Substitutions in a minibinder against a bacterial NIPSNAP domain-containing protein

The starting design was an 89-residue minibinder, modelled with helices 1 and 3 and its C-terminal loop resting against a bacterial NIPSNAP domain-containing protein.

Target sequence: MAATELKRYRITPDGWEEFLEVWRRIVAVRRRHGFGILFAFADREQNMFTWAIDHNGDFDAAAKSYYEDPERVELEIVGNFVTDHEIRKVEVLDLP

Starting binder sequence: NRLAEQRKILLTLARHIYDFLERKLAKVRNRPDPNSPENRAEIRDLESQMDQVLAVRDILIAAGQAGGISQEQVDELIDFLRNNFTSRV

Structure prediction before any mutation:
């Protein structure tokens, strides 16, 4: 089933540049697995990173393939810079 | 073989998660009053999480000794680790 995930993360205050370096590599892996990136926002004042991804095919099957990718497994080092997360499947609304 | 490679990938993921938890535990133990009730509770929680990750490792080892892992086991263990222990970035 196609889906969109809204993803929010609290980033360690001193870890922003390292997080973003790893995140750029994560984006490449996401794209290889067929995910699209809708937006990405860094709120450095609140140490919040927010992004949304989608998949037009089977989102859950693609997510499984993504988390099994050896490159993604090595990139879990990104967790060193994340203290909390909230991830939800969401409805994308048409804009008037 | 695809299932054998998935088992190895899961072992690597479990090791990364364990290493992360171990670093976090070390930080709590290095606080000025690590034996406070609050810090002792956090230590117990981290040790419990580390035990859960080692249980996943033990399942993966046992499956390899039994001649392989099933796709159902892979799916279940990926979901468990992803949902409970990873950043999910």
């Amino acid at each position: 089933m196609a889906a969109t995930e809204l993803k929010r993360y609290r980033i360690t205050p001193d870890g922003w540049e390292e997080f973003l370096e790893v995140w750029r590599r994560i984006v490449a892996v996401r794209r290889r697995h067929g995910f699209g990136i809708l937006f990405a926002f860094a709120d450095r004042e609140q140490n919040m990173f927010t992004w949304a991804i989608d998949h037009n095919g089977d989102f859950d099957a693609a997510a499984k393939s993504y988390y099994e990718d050896p490159e993604r497994v090595e990139l879990e080092i990104v967790g060193n810079f994340v203290t909390d997360h909230e991830i939800r499947k969401v409805e994308v609304l048409d804009l008037p | 073989n695809r299932l054998a490679e998935q088992r190895k990938i899961l072992l690597t993921l479990a090791r990364h998660i364990y290493d992360f938890l171990e670093r976090k535990l070390a930080k709590v133990r290095n606080r000025p009053d690590p034996n406070s009730p609050e810090n002792r509770a956090e230590i117990r929680d981290l040790e419990s999480q580390m035990d859960q990750v080692l249980a996943v490792r033990d399942i993966l080892i046992a499956a390899g000794q039994a001649g392989g892992i099933s796709q159902e086991q892979v799916d279940e263990l990926i979901d468990f680790l992803r949902n409970n222990f990873t950043s999910r970035v």

Binder helix 1 ran along the target from Glu68 to Asn80, touching it through residues including Ile9, Thr12, Leu13, His16 and Phe20. On helix 3, Asp75 formed a salt bridge with target Lys64, while Ile78 and Arg82 lay against target Glu68 and Tyr67, respectively. The binder's loop made backbone hydrogen bonds to the target and ended with Val89 among target Tyr9, Ile26 and Val78. All structures and binding outcomes here came from computed predictions of the interface, not from measurement.

1. Ile9Thr + Phe20Arg scored far above the starting design. The smaller Thr9 kept contact with target Val73 but gave up Glu68 and Pro70. Whereas Phe20 had rested on target Asn80, Arg20 formed a salt bridge with Glu76, hydrogen-bonded to its backbone and touched Gly79. Charge pairing may have helped, although the substitutions were not tested separately. Both were carried forward.

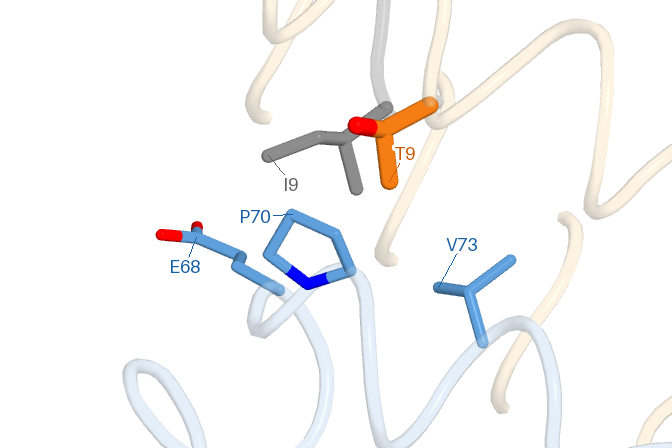
Ile9Thr, with the old side chain in gray, the new one in orange, and target Glu68, Pro70 and Val73 in blue. Here and below, any dashes link polar atoms that lie close in one sampled model; only those that persist from model to model count as bonds in the text.

2. Asp75Gly + Val89Ala came out far behind the best design so far in the prediction. Gly75 lost the salt bridge to target Lys64, and glycine also tends to weaken helices. Ala89 still made backbone hydrogen bonds but no longer packed against target Tyr9, Ile26 and Val78, probably leaving this hydrophobic pocket underfilled.

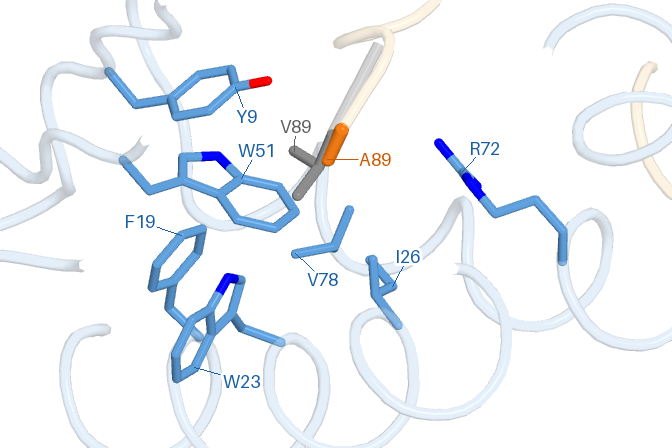
Val89Ala with target Tyr9, Ile26, Trp51 and Val78.

3. His16Gln + Val89Ile was expected to be a much weaker binder than the best design so far. His16 had packed against target Val73 and Ile77, a surface that the flexible, polar Gln16 only grazed. Ile89 kept the valine's contacts and also reached target Phe19 and Trp51. Lost packing on helix 1, crowding in the pocket, or both could have been responsible.

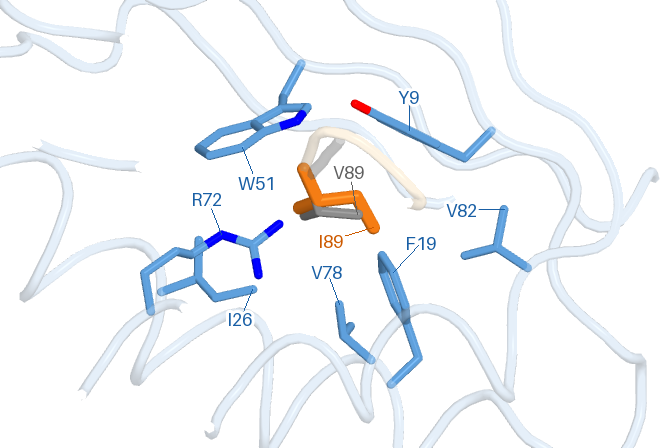
Val89Ile among target Tyr9, Phe19, Ile26, Trp51 and Val78.

4. Thr86Arg + Val89Ile was predicted to destabilize the complex greatly relative to the best design so far. Thr86 had rested on target Glu76, whereas Arg86 lay against Tyr67 and hydrogen-bonded to its backbone. Ile89 retained the pocket contacts and also bonded to target Tyr67. Meanwhile, binder Arg82 lost contact with that tyrosine, and binder Arg88 lost backbone hydrogen bonds to target Lys7 and Tyr67, suggesting that the larger residues had displaced the loop.

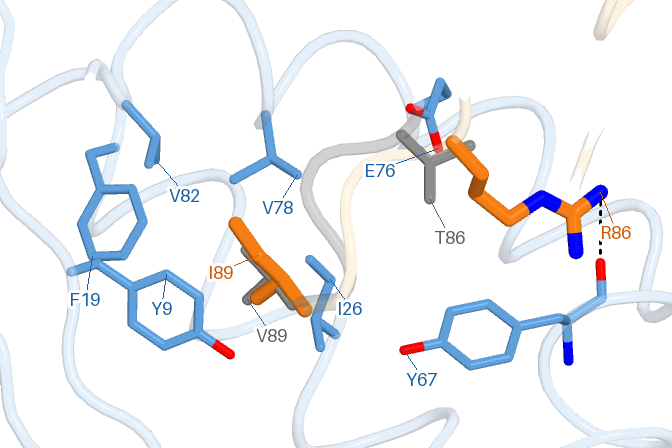
Val89Ile and Thr86Arg with target Tyr9, Ile26, Tyr67 and Glu76.

5. Leu13Trp + Asp75Tyr scored far below the best design so far. Trp13 touched the same target residues as leucine, Val73 and Glu76, but its bulk may have disturbed its neighbours: binder Thr12 and Thr86 lost their packing, and Arg20 its hydrogen bond to the target backbone. Tyr75 made no lasting contact, leaving target Lys64 without its salt bridge and near the like charge of binder Arg82.

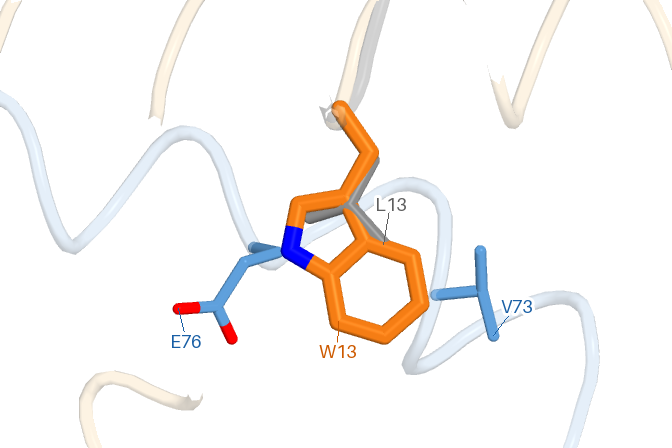
Leu13Trp beside target Val73 and Glu76, with the old binder laid onto the new pose.

6. With His16Trp + Thr86Tyr, the candidate fell behind the best design so far in the prediction. Trp16 kept contact with target Ile77 and exchanged Val73 for Glu74 and Glu76. Tyr86 added target Tyr67 to the threonine's contact with Glu76. However, binder Thr9, Thr12 and Leu13 all came away from target Val73, so the added rings may have been accommodated at the expense of helix 1.

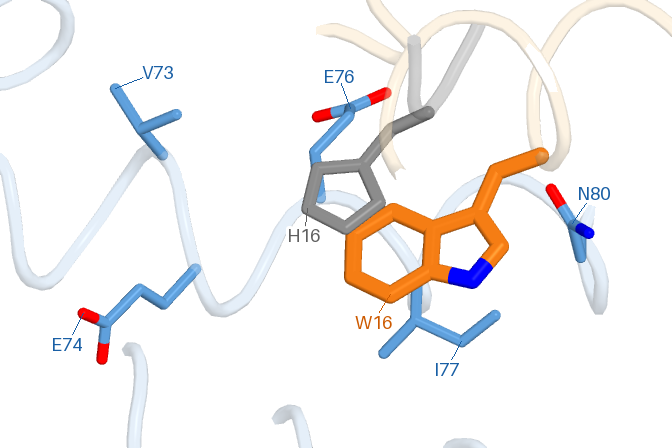
His16Trp with target Val73, Glu74, Glu76, Ile77 and Asn80.

7. Arg20Glu + Val89Ile was expected to bind much more weakly than the best design so far. Glu20 still touched target Gly79, but replaced the salt bridge and hydrogen bond to Glu76 with a nearby like charge. Ile89 again reached target Phe19 and Trp51. Both repulsion and an overfilled pocket were plausible causes, which this candidate could not distinguish.

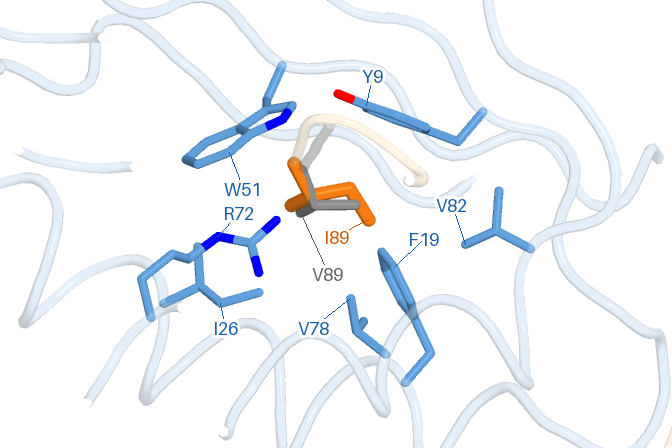
Val89Ile with target Tyr9, Phe19, Ile26, Trp51 and Val78.

8. Ser87Lys + Val89Gly scored far below the best design so far. The binder could not be placed reliably, so its new contacts were unknown. Ser87 had hydrogen-bonded to target Glu76, and Val89 had occupied the pocket. Removing the valine side chain plausibly left the loop unanchored, although the lysine may also have contributed.

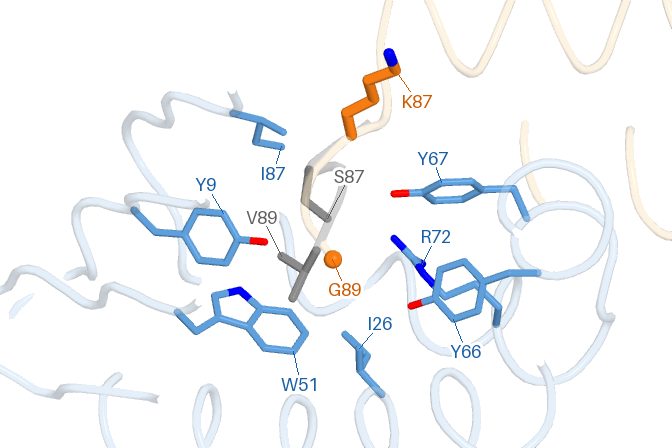
Val89Gly and Ser87Lys with target Tyr9, Ile26, Trp51, Tyr66 and Arg72.

9. Arg82Leu + Ser87Val came out ahead of the best design so far in the prediction. Leu82 packed against target Tyr67 as arginine had, but without a charge. Val87 gave up the serine's side-chain hydrogen bond to target Glu76, kept the backbone one, added another to Arg72, and packed against Gly79 and Val82. Nonpolar side chains may have suited these surfaces better. Both substitutions joined those of candidate 1 in the best design so far.

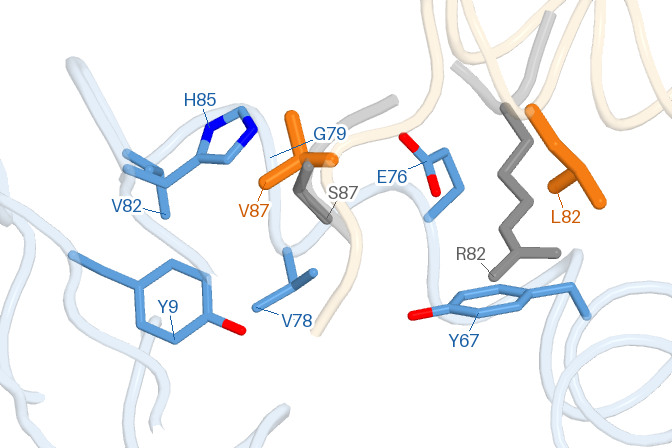
Ser87Val and Arg82Leu with target Tyr67, Glu76, Gly79 and Val82.

10. Arg20Glu + Thr86Ser scored about level with the best design so far. Glu20 lost the arginine's bonds to target Glu76 and brought a like charge near it. Ser86 hydrogen-bonded to that glutamate in place of the threonine's packing, and binder Val87 shifted toward target Tyr9 and His85. Either the loop compensated, or the salt bridge mattered less than candidates 1 and 7 had suggested. Neither substitution was kept.

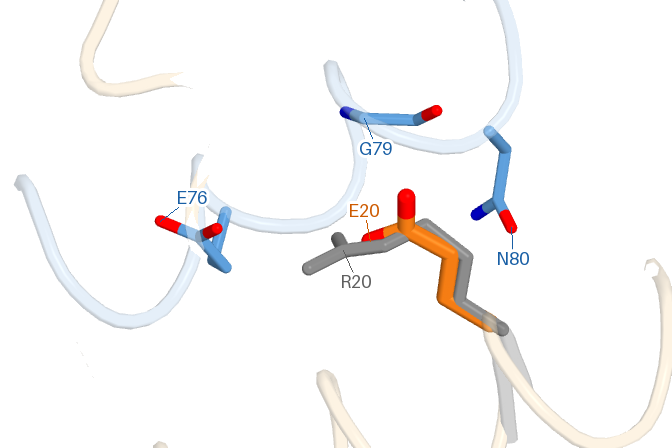
Arg20Glu beside target Glu76, Gly79 and Asn80.

11. Arg88Gly + Val89Ile was predicted to destabilize the complex compared with the best design so far. Gly88 preserved the backbone hydrogen bonds to target Lys7 and Tyr9 and added one to Tyr67, but had no side chain to lay against that tyrosine. Ile89 extended to target Phe19 and Trp51, while binder Thr86 lost contact with target Tyr67. A more flexible loop or a tighter pocket may have outweighed the new contacts.

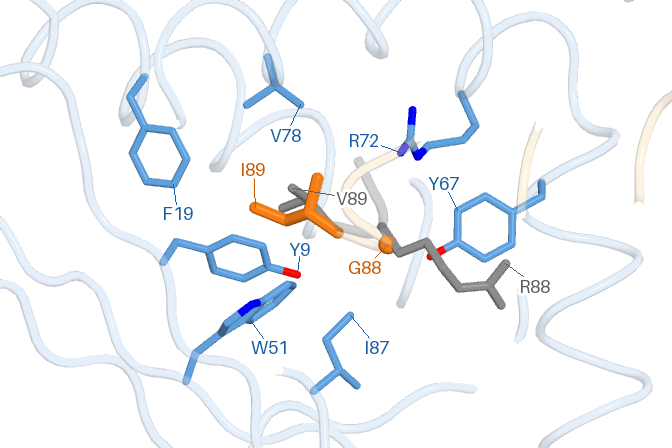
Val89Ile and Arg88Gly with target Tyr9, Phe19, Trp51 and Tyr67.

12. His16Tyr + Arg20Lys finished far behind the best design so far in the prediction. Tyr16 added packing against target Val73 and Glu74 and a hydrogen bond to the latter. Lys20, though still positive, touched only target Gly79, losing the arginine's contacts with Glu76 and Asn80. Since candidate 10 had tolerated the loss of Arg20, the larger ring at position 16 may have shared responsibility.

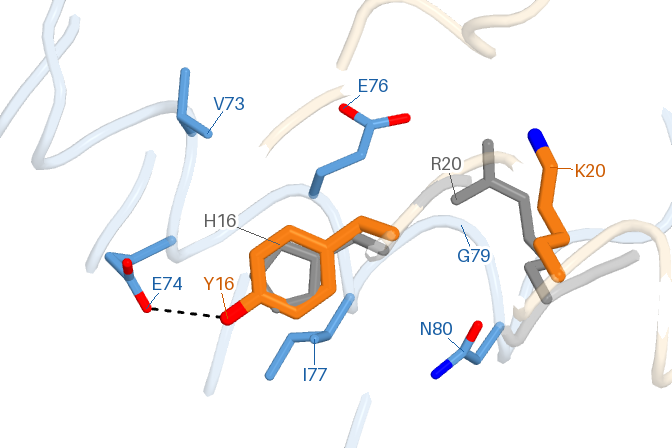
His16Tyr and Arg20Lys with target Val73, Glu74, Glu76 and Gly79.

13. His16Ile + Ile78Tyr was expected to be a stronger binder than the best design so far. Ile16 kept the histidine's contacts with target Glu76 and Ile77 and added Glu74, while Tyr78 lay against target Glu68 as isoleucine had. Binder Val87 gained contact with target His85, and binder Arg88 regained its backbone hydrogen bond to target Tyr67. Compact hydrophobic packing at position 16 or a broader surface at 78 could have helped. Both substitutions were carried forward.

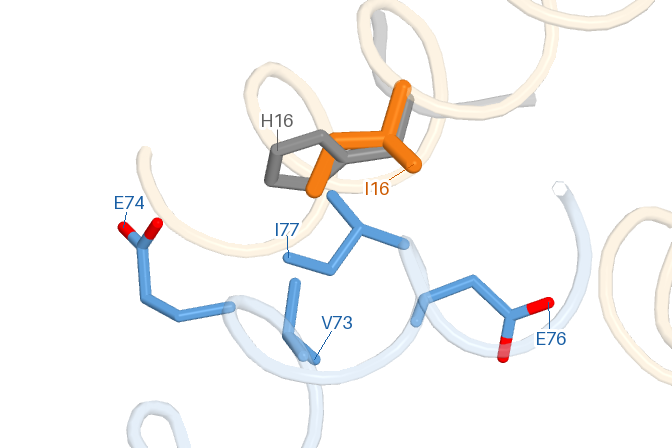
His16Ile with target Val73, Glu74, Glu76 and Ile77.

14. Val87Trp + Arg88Lys left the prediction essentially unchanged from the best design so far. Val87 had touched target Val82 and His85; Trp87 also covered Tyr9, Gly79, Thr83 and Asp84 and hydrogen-bonded to the Val82 backbone. Binder Lys88 reproduced the arginine's contacts. The contacts did not explain why the wider footprint brought no gain, and the pair was not kept.

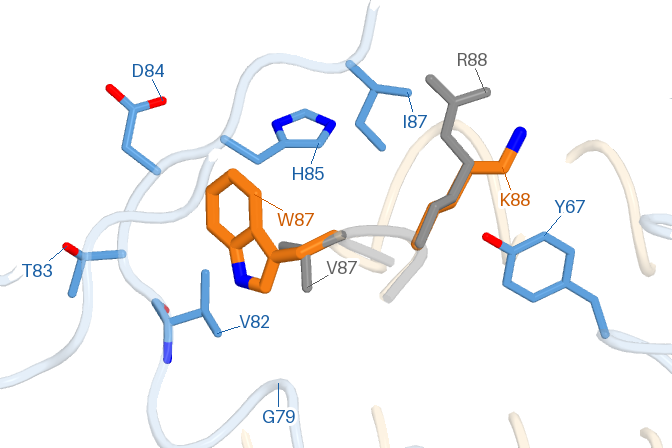
Val87Trp and Arg88Lys with target Tyr67, Gly79, Val82 and His85.

15. Thr86Tyr + Arg88Trp scored below the best design so far. Tyr86 kept contact with target Glu76 and added Tyr67, while Trp88 retained the arginine's contacts and reached target Ile87. Elsewhere, binder Asp75 lost its salt bridge to target Lys64, though it also escaped the like charge of Glu68. Fitting both rings around target Tyr67 may have shifted helix 3.

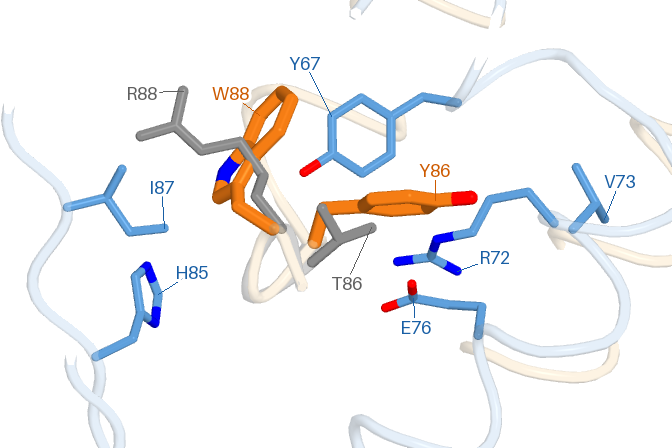
Arg88Trp and Thr86Tyr with target Tyr67, Glu76 and Ile87.

16. For Tyr78Ile + Val89Ile, predicted binding was weaker than for the best design so far. The restored Ile78 touched target Glu68, as tyrosine had. Ile89 added packing with target Phe19 and a backbone hydrogen bond to Tyr67. The loop's other contacts changed too: binder Val87 left target His85 for Arg72, Glu76 and Gly79, and binder Arg88 lost its bond to target Lys7. Either this rearrangement or the loss of Tyr78 could have been costly.

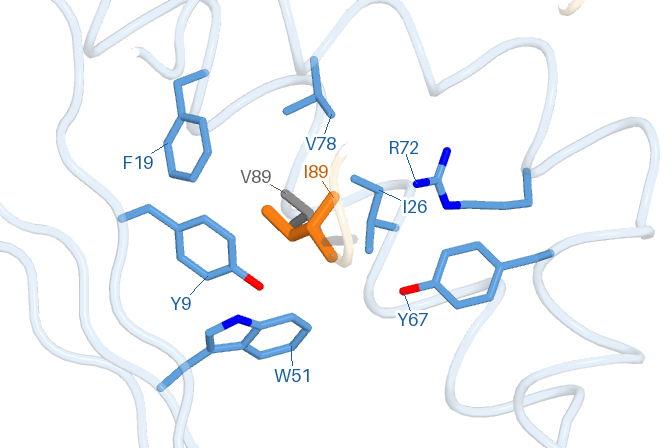
Val89Ile with target Tyr9, Phe19, Ile26, Trp51 and Tyr67.

The best design overall was candidate 13, which carried Ile9Thr + His16Ile + Phe20Arg + Ile78Tyr + Arg82Leu + Ser87Val. It scored far above the starting design, and its interface was predicted with confidence.

Final binder sequence: NRLAEQRKTLLTLARIIYDRLERKLAKVRNRPDPNSPENRAEIRDLESQMDQVLAVRDILIAAGQAGGISQEQVDELYDFLLNNFTVRV

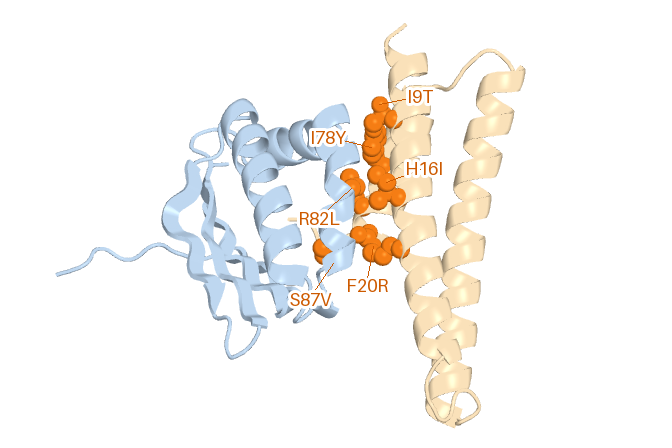
The final complex, with the target in pale blue, the binder in pale orange, and side chains that differ from the start as orange spheres.

The predictions favored a binder whose C-terminal loop placed Val89 among target Tyr9, Ile26, Trp51 and Val78, with the backbone of binder positions 88 and 89 hydrogen-bonded to target Lys7, Tyr9, Tyr66, Tyr67 and Arg72. Every candidate with glycine, alanine or isoleucine at 89 fell behind, although each carried another substitution. Valine suited position 87, and tryptophan there was tolerated together with lysine at 88. Position 86 fared best with a small threonine or serine beside target Glu76.

On helix 1, the predictions favored small to medium side chains (Thr9, Thr12, Leu13 and Ile16) along the target surface from Pro70 to Ile77. Arg20 paired with target Glu76, though it was not indispensable. On helix 3, they favored Asp75 opposite target Lys64, Tyr78 against target Glu68 and nonpolar Leu82 against target Tyr67. They disfavored candidates that replaced Asp75 or introduced large aromatic residues at 13, 16, 86 or 88, glutamine at 16, arginine at 86 or glycine at 88. These preferences were inferred from paired substitutions, and added contacts alone were a poor guide to predicted binding.